The target was an ArnR1-like winged helix-turn-helix domain-containing protein from Capnocytophaga.

Target sequence: METKEEKIREMCKLIILHISSKKVINTSFAFRNIFSNLLGFIVDEASIIHELLLEGKLVSDGVFDNSTFYKSVSCTEKGKKYYNDNIHKIDIIESDFPDKKLEMLQFYLGLKRPS

Starting nanobody, numbered sequentially along the chain: EVQLVESGGRLVRTGGSLRLSCAASGLTSNTGADSWFRQAPGKEREVVADIIVPGGSTWHADFVKGRFTISRDNAKNTVYLQMNSLKPEDTAVYYCAREVTEFLDVIRHWGQGTQVTVSS

Here is the predicted structure of the unmutated complex.
Amino acid sequence: METKEEKIREMCKLIILHISSKKVINTSFAFRNIFSNLLGFIVDEASIIHELLLEGKLVSDGVFDNSTFYKSVSCTEKGKKYYNDNIHKIDIIESDFPDKKLEMLQFYLGLKRPS
Amino acid sequence: EVQLVESGGRLVRTGGSLRLSCAASGLTSNTGADSWFRQAPGKEREVVADIIVPGGSTWHADFVKGRFTISRDNAKNTVYLQMNSLKPEDTAVYYCAREVTEFLDVIRHWGQGTQVTVSS
């Protein structure tokens, strides 16, 4: 059985892959901002990005000095395939997200345009 | 309206030093990253250095490490590029940029550029 923490981590992986497939993200600090705005708490985005880098789903030009922030994050073809294979499996419980946050979540996941 | 205004570009001799400045105004967020890019004639624009706002962590491209230093004055909302040991290969238009998260997107704003010319 998948825990709530595991579900949130998978959701965050898909958001990172979606956004970084559309453009190179200059700093992974952008994802800290996105997840803070979406969830209202700090997600360990560095751990998620590190995992995706090790799996070859992302690439980066290294890290910022004295930090865990990654430089120039972009999605690989392997990352795009993972997103496409798994986006339909995500289980969003609408009661966990107020209307505005649910809309933001769906946009960041690439599931619909903002209304 | 977001505005990024570069200054400080000029002609300098090989081995010389120069400090570029970029003043930002009109930003709705005080978090993100400031960047310096450069573009030489006939070449693609390339990233030189970055700094996280406001935390101050930096990144420098390998071709400028040890010679260029990015820094920021948070109170003035101004980012700097200290350029030392300049080479003719550093001749380019230098642009500042700001990456921010706005509403539902990650957006990069650009300045208009300042010319740096390094003579033999």

All structures and binding effects described here were predicted by computation, not measured.

## Mutant 1: F103W and V106F

Two substitutions enlarged side chains in the nanobody's CDR3. F103 had no stable partner, while V106 lay against target I25 and A30 and hydrogen-bonded through its backbone to K23. Computed binding went down sharply, leaving the starting design as the incumbent, the best so far. No reliable pose emerged; crowding was plausible, but neither substitution could be singled out.

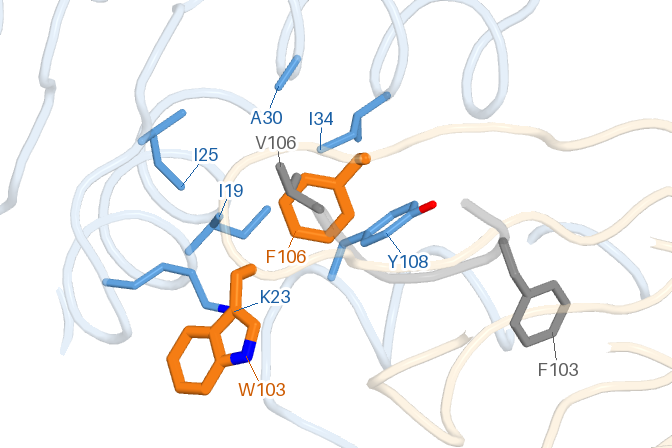
F103W and V106F near target K23, I25, A30 and Y108, with old side chains gray, new ones orange and target residues blue. Dashes in these pictures mark polar contacts in a single prediction; a bond that most other predictions lack is treated as absent in the text.

## Mutant 2: W59V

W59V shrank a CDR2 tryptophan that rested on target F64 and K71. The modelled interaction got much weaker, and the nanobody could not be placed with confidence. Valine was probably too short to replace a broad ring covering both an aromatic neighbor and a lysine side chain.

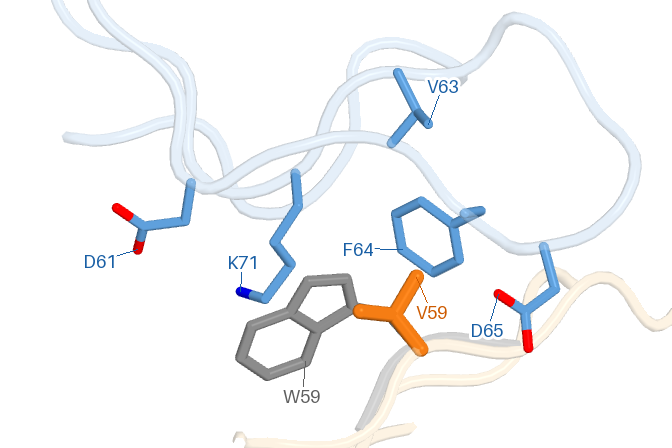
W59V laid onto the incumbent's pose, beside target F64 and K71.

## Mutant 3: T58F

T58 in CDR2 made two hydrogen bonds with target D65, one of them backbone to backbone. With T58F, computed binding fell steeply. No dependable complex was predicted, perhaps because a large ring without a hydroxyl fitted poorly where the chains met through polar groups.

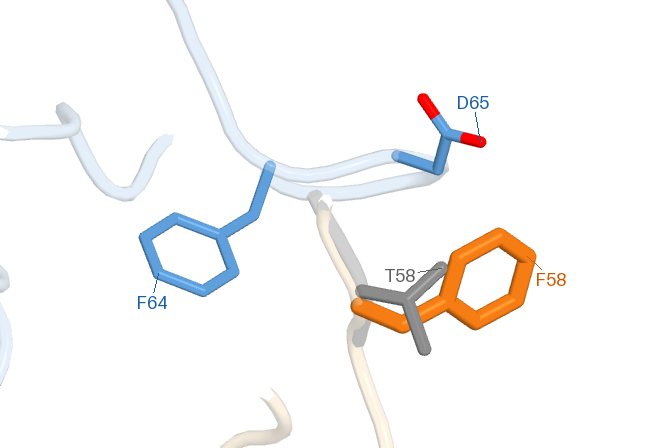
T58F beside target F64 and D65.

## Mutant 4: I52L

I52L moved a single branch point in a CDR2 side chain nestled among target T27, F29, F64 and F69. The result was a far weaker modelled interaction, with an uncertain pose. Leucine and isoleucine are alike in size and hydrophobicity, so this aromatic cluster appeared sensitive to side-chain shape.

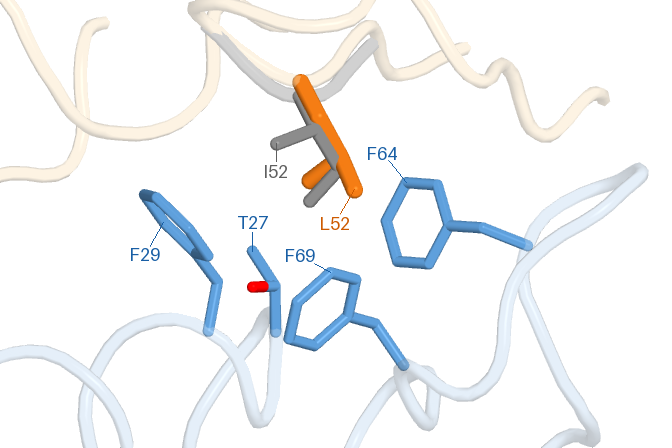
I52L among target T27, F29, F64 and F69.

## Mutant 5: D50W and I52D

This pair moved a negative charge along CDR2. D50 had formed a salt bridge with target K71, hydrogen-bonded to N26 and touched F64, while I52 occupied the aromatic cluster. Computed binding went down by a wide margin.

The nanobody shifted, placing W50 against target F29, F64 and F69, with D52 touching only F29. Binder V47, D62 and F103 gained contacts, but T31 left target F29, and binder S35 and S57 lost their hydrogen bonds. The new packing probably could not repay losing a salt bridge and bringing a charge to a hydrophobic patch.

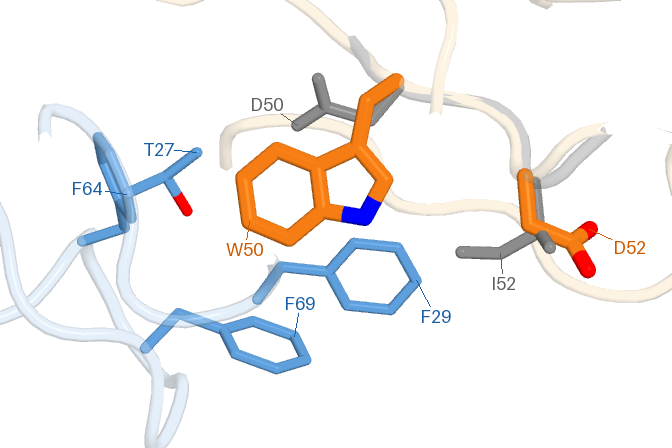
D50W and I52D near target T27, F29, F64 and F69, with the old binder laid onto the new pose.

## Mutant 6: S35Y and E99W

Aromatic rings replaced S35 in CDR1, which hydrogen-bonded to target N26, and E99 in CDR3, which bonded to the backbone of N26 and T27. The modelled interaction weakened greatly. No trustworthy pose was available, though two large rings may have been hard to accommodate against this polar target loop.

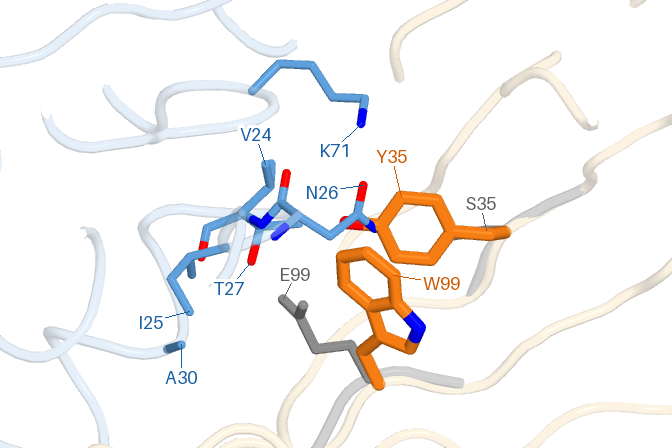
S35Y and E99W laid onto the incumbent's pose, near target I25, N26 and T27.

## Mutant 7: T31L and D105W

T31 in CDR1 touched target F29 and hydrogen-bonded to N33, and D105 in CDR3 formed a salt bridge with target K23. Together, T31L and D105W sent computed binding far down and left the complex unresolved. Losing either polar interaction could have contributed.

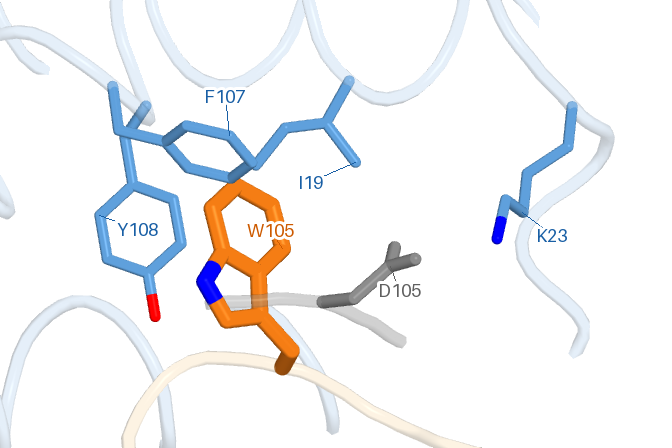
D105W laid onto the incumbent's pose, near target I19, K23, F107 and Y108.

## Mutant 8: E99R

E99R reversed the charge of the CDR3 residue that engaged the backbone of target N26 and T27. The modelled interaction became much weaker, with no convincing placement of the nanobody. Glutamate accepts hydrogen bonds, whereas the longer arginine donates them, a likely mismatch for the same backbone groups.

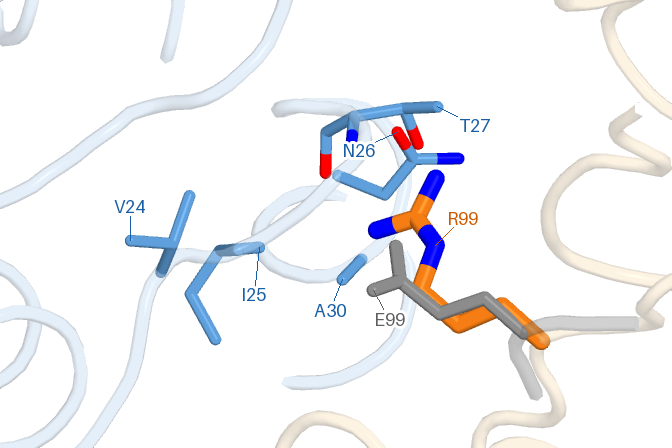
E99R laid onto the incumbent's pose, beside target N26 and T27.

## Mutant 9: L104I

L104 in CDR3 leaned on M104 and F107 of the target. L104I brought a large drop in computed binding, and no pose could be trusted. Branching closer to the backbone may have altered the side chain's reach or the loop's conformation, but the contacts did not explain so large an effect.

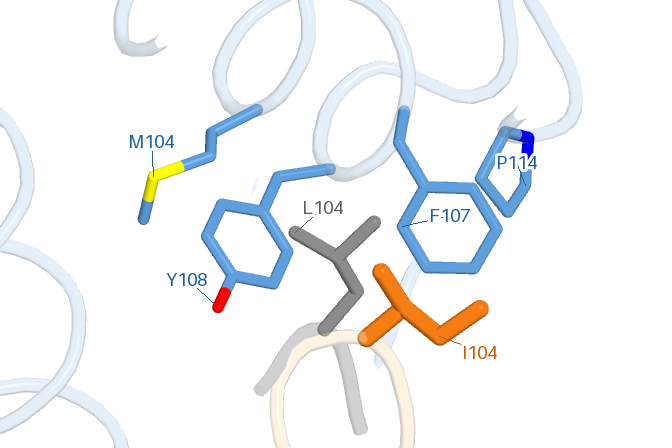
Binder L104I near target M104, F107 and Y108.

## Mutant 10: E99R and D105G

This mutant removed two CDR3 acids: E99, the partner of target N26 and T27, and D105, the partner of K23. Computed binding dropped heavily, without a settled pose. E99R alone had already produced a large loss, so the pair revealed little about D105G.

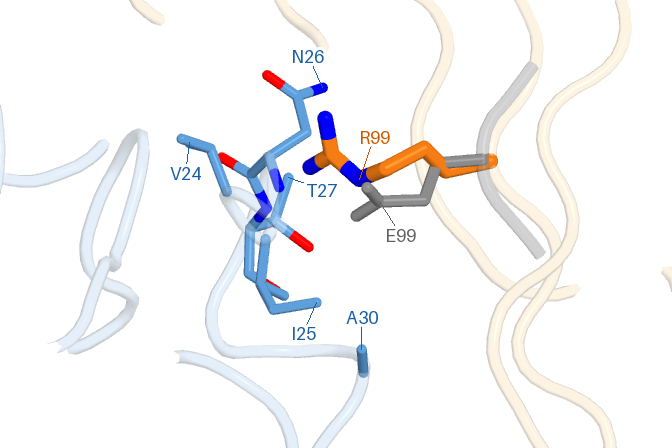
E99R from the double mutant laid onto the incumbent's pose, near target I25, N26 and T27.

## Mutant 11: A33H

A33H put an imidazole ring where a CDR1 methyl group met target T27. A much weaker modelled interaction followed, and the new contacts could not be established. Histidine's rigid, polar ring may have lacked a comfortable orientation or a hydrogen-bond partner there.

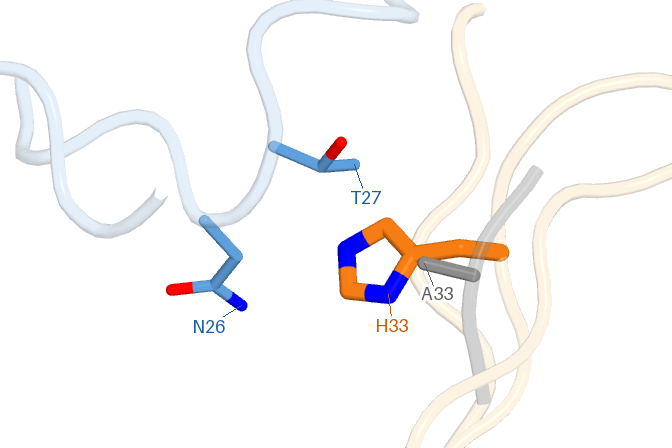
A33H beside target N26 and T27.

## Mutant 12: T31Y

T31Y kept a hydroxyl at the CDR1 position that contacted target F29 and N33, but set it on an aromatic ring. Computed binding went far down, and the pose was unreliable. Both mutants that enlarged T31 had now fared badly, hinting at limited room, although T31L had not been tried alone.

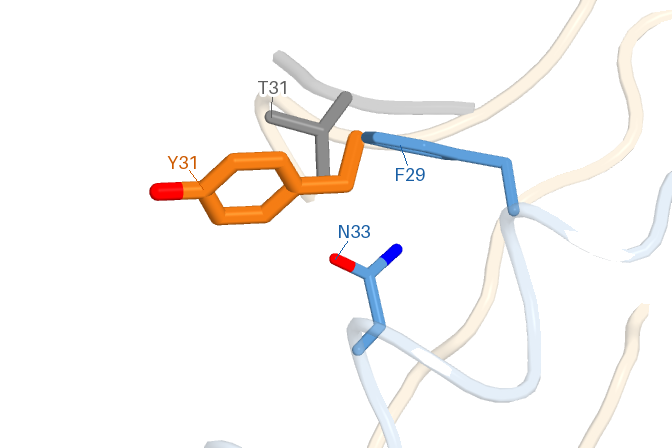
T31Y laid onto the incumbent's pose, beside target F29 and N33.

## Mutant 13: S57K

S57 in CDR2 hydrogen-bonded to the backbone of target D65. With S57K, the modelled interaction got far weaker and yielded no clear binding arrangement. A long, charged side chain was perhaps difficult to fit so close to the target loop.

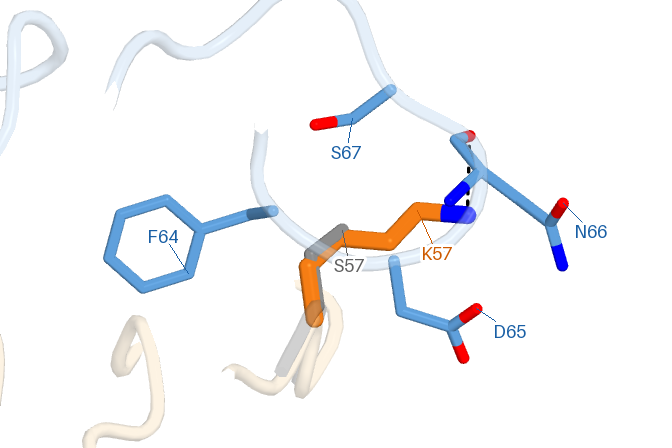
S57K alongside target F64, D65, N66 and S67.

## Mutant 14: D50W and W59F

Both CDR2 positions touched target F64 and K71, with D50 also supplying the salt bridge to K71 and a hydrogen bond to N26. Computed binding declined sharply, and no credible complex remained. Both mutants containing D50W had lost heavily, consistent with a need for the acid, though each carried a second substitution.

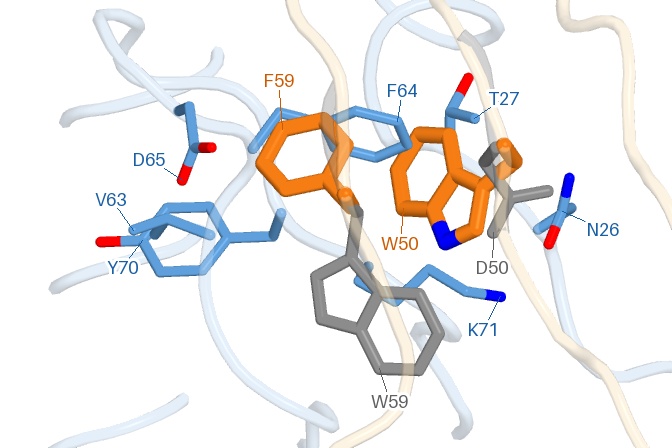
D50W and W59F laid onto the incumbent's pose, near target N26, F64 and K71.

## Mutant 15: G32W and I52S

G32W added bulk at a CDR1 glycine that grazed target F29, while I52S put a small polar residue in place of the CDR2 isoleucine in the aromatic cluster. The modelled interaction was much weaker, its geometry uncertain. Every mutant replacing I52 had done badly, so I52S might have sufficed; the tryptophan's own effect was unknown.

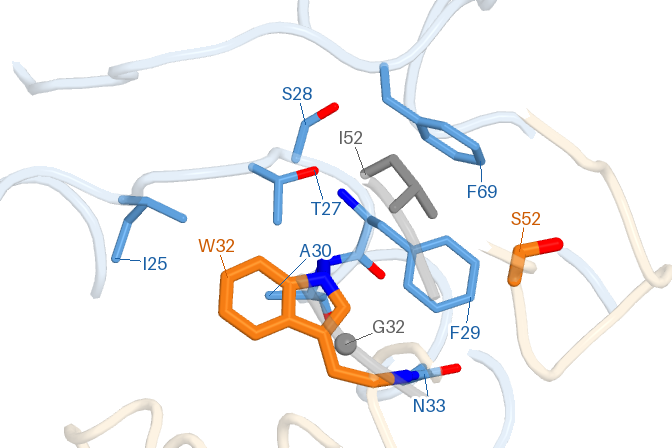
G32W and I52S near target T27, F29, N33 and F69.

## Mutant 16: G55D

G55D added an acid at a CDR2 position with no consistent target contact. Computed binding went up, and this mutant replaced the starting design as the incumbent.

D55 itself only brushed target F69. Elsewhere, binder S57, T101 and F103 settled against target F64, A30 and L105, respectively. Binder D50 lost its packing against K71, and S57 and E99 lost hydrogen bonds to the backbones of target D65 and N26. Replacing a flexible glycine may have adjusted the loop and the overall fit, since the direct contact hardly explained the gain.

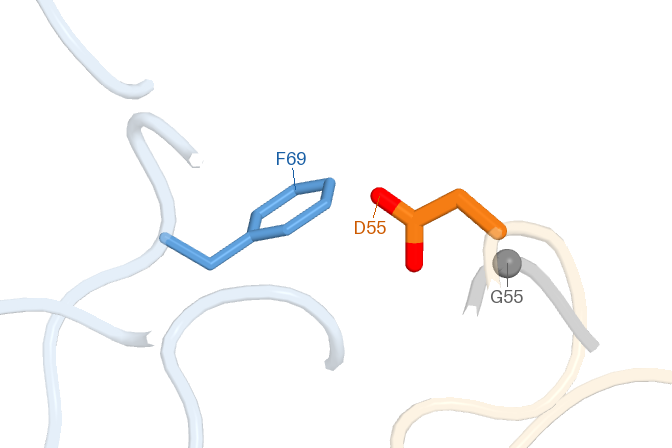
G55D beside target F69.

## Mutant 17: S57G

On the G55D background, S57G removed a CDR2 side chain that now lay against target F64. Computed binding was essentially unchanged, so the incumbent stayed.

G57 only skimmed the target loop from F64 to S67, while binder D55 gained packing against target F69, and L104 against target I19. These gains may have offset the loss. The serine seemed dispensable here, suggesting that S57K had suffered from what lysine added.

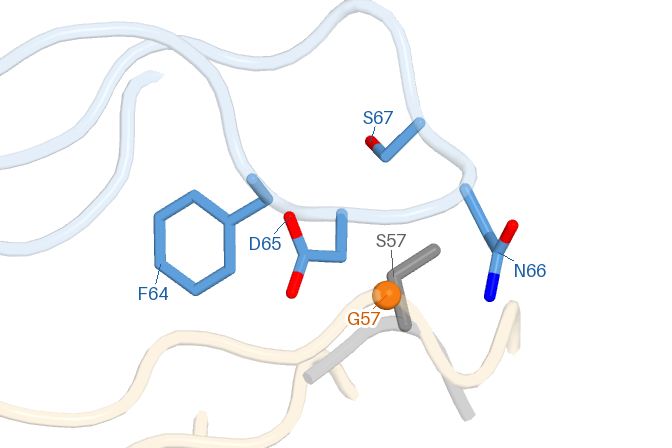
S57G alongside target F64, D65, N66 and S67.

## Mutant 18: A33L

A33L lengthened a CDR1 alanine that, in the incumbent, made only glancing contact with target T27. The modelled interaction got stronger, and A33L was carried forward with G55D.

L33 reached both T27 and F64 on the target. Binder E99 gained a hydrogen bond to target N26 as S35 and D50 lost theirs, and binder V106 lost its packing against I25. Leucine probably filled a gap with nonpolar surface. Its contrast with histidine pointed to chemistry and shape more than size, although the backgrounds differed.

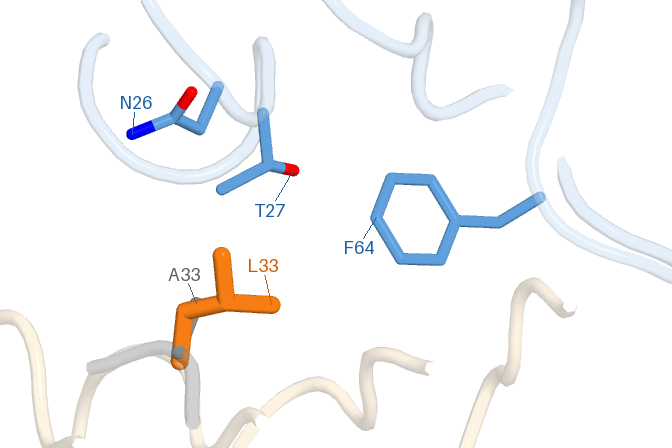
A33L near target N26, T27 and F64.

## Mutant 19: G32V and S57G

G32 in CDR1 lightly touched target F29 and N33, and S57 in CDR2 now only grazed target F64, D65, S67 and F69. With G32V and S57G, computed binding rose, and both joined the incumbent.

V32 fitted against target T27, F29, A30 and N33, while G57 stayed in faint contact with the opposing loop. Binder I52 gained packing against target T27, P54 met F29, and D55 hydrogen-bonded to S67. Binder T31 lost its bond to N33, and D50 its contact with F64. Valine filling vacant space was the likelier cause, given the neutral result for S57G earlier, but G32V was never tried alone.

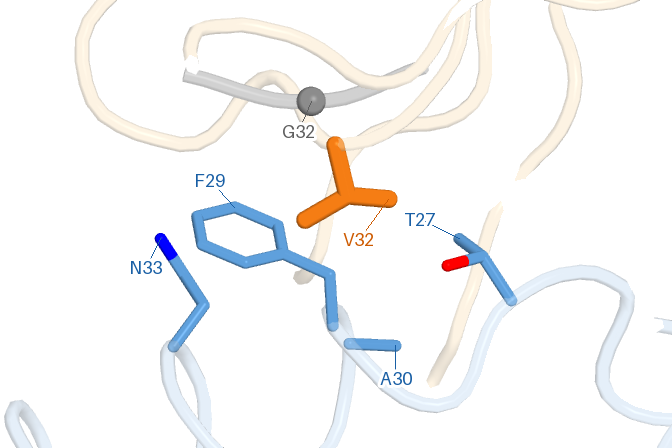
G32V among target T27, F29, A30 and N33.

## The final design and its lessons

The best design overall was mutant 19, carrying G32V, A33L, G55D and S57G. Its modelled interaction was far stronger than the starting nanobody's, and its interface was confidently predicted.

Final sequence: EVQLVESGGRLVRTGGSLRLSCAASGLTSNTVLDSWFRQAPGKEREVVADIIVPDGGTWHADFVKGRFTISRDNAKNTVYLQMNSLKPEDTAVYYCAREVTEFLDVIRHWGQGTQVTVSS

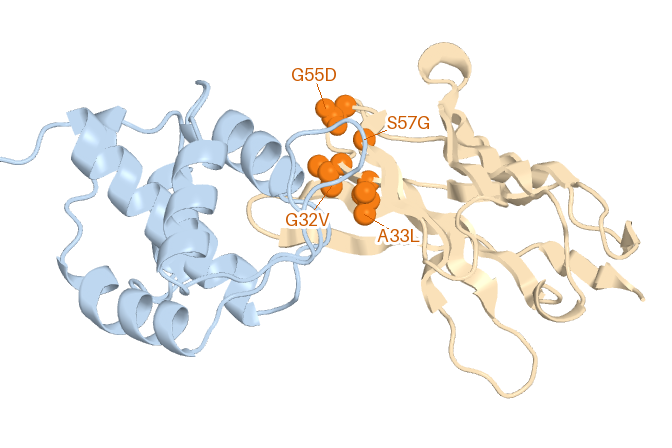
The whole final complex, with the target pale blue, the binder pale orange and side chains that differ from the start as orange spheres.

The predictions favored closely fitted hydrophobic side chains against target T27, F29, F64 and F69: isoleucine specifically at binder position 52, leucine at 33 and probably valine at 32, with tryptophan at 59 spanning target F64 and K71. Aspartate was preferred to glycine at binder position 55, and either serine or glycine served at 57.

Around this core, the favored design kept polar links from binder D50 to target K71, E99 to N26, and the backbones of T58 and V106 to D65 and K23. In CDR3, T101, F103 and L104 covered the target's helices, with leucine preferred to isoleucine at 104.

The predictions argued against aromatic rings at binder positions 31 and 58, histidine at 33, long positive side chains at 57 and 99, shrinking W59, and any of the tested replacements for I52. Overall, they favored preserving the well-engaged residues and adding modest side chains where glycine or alanine scarcely reached the target.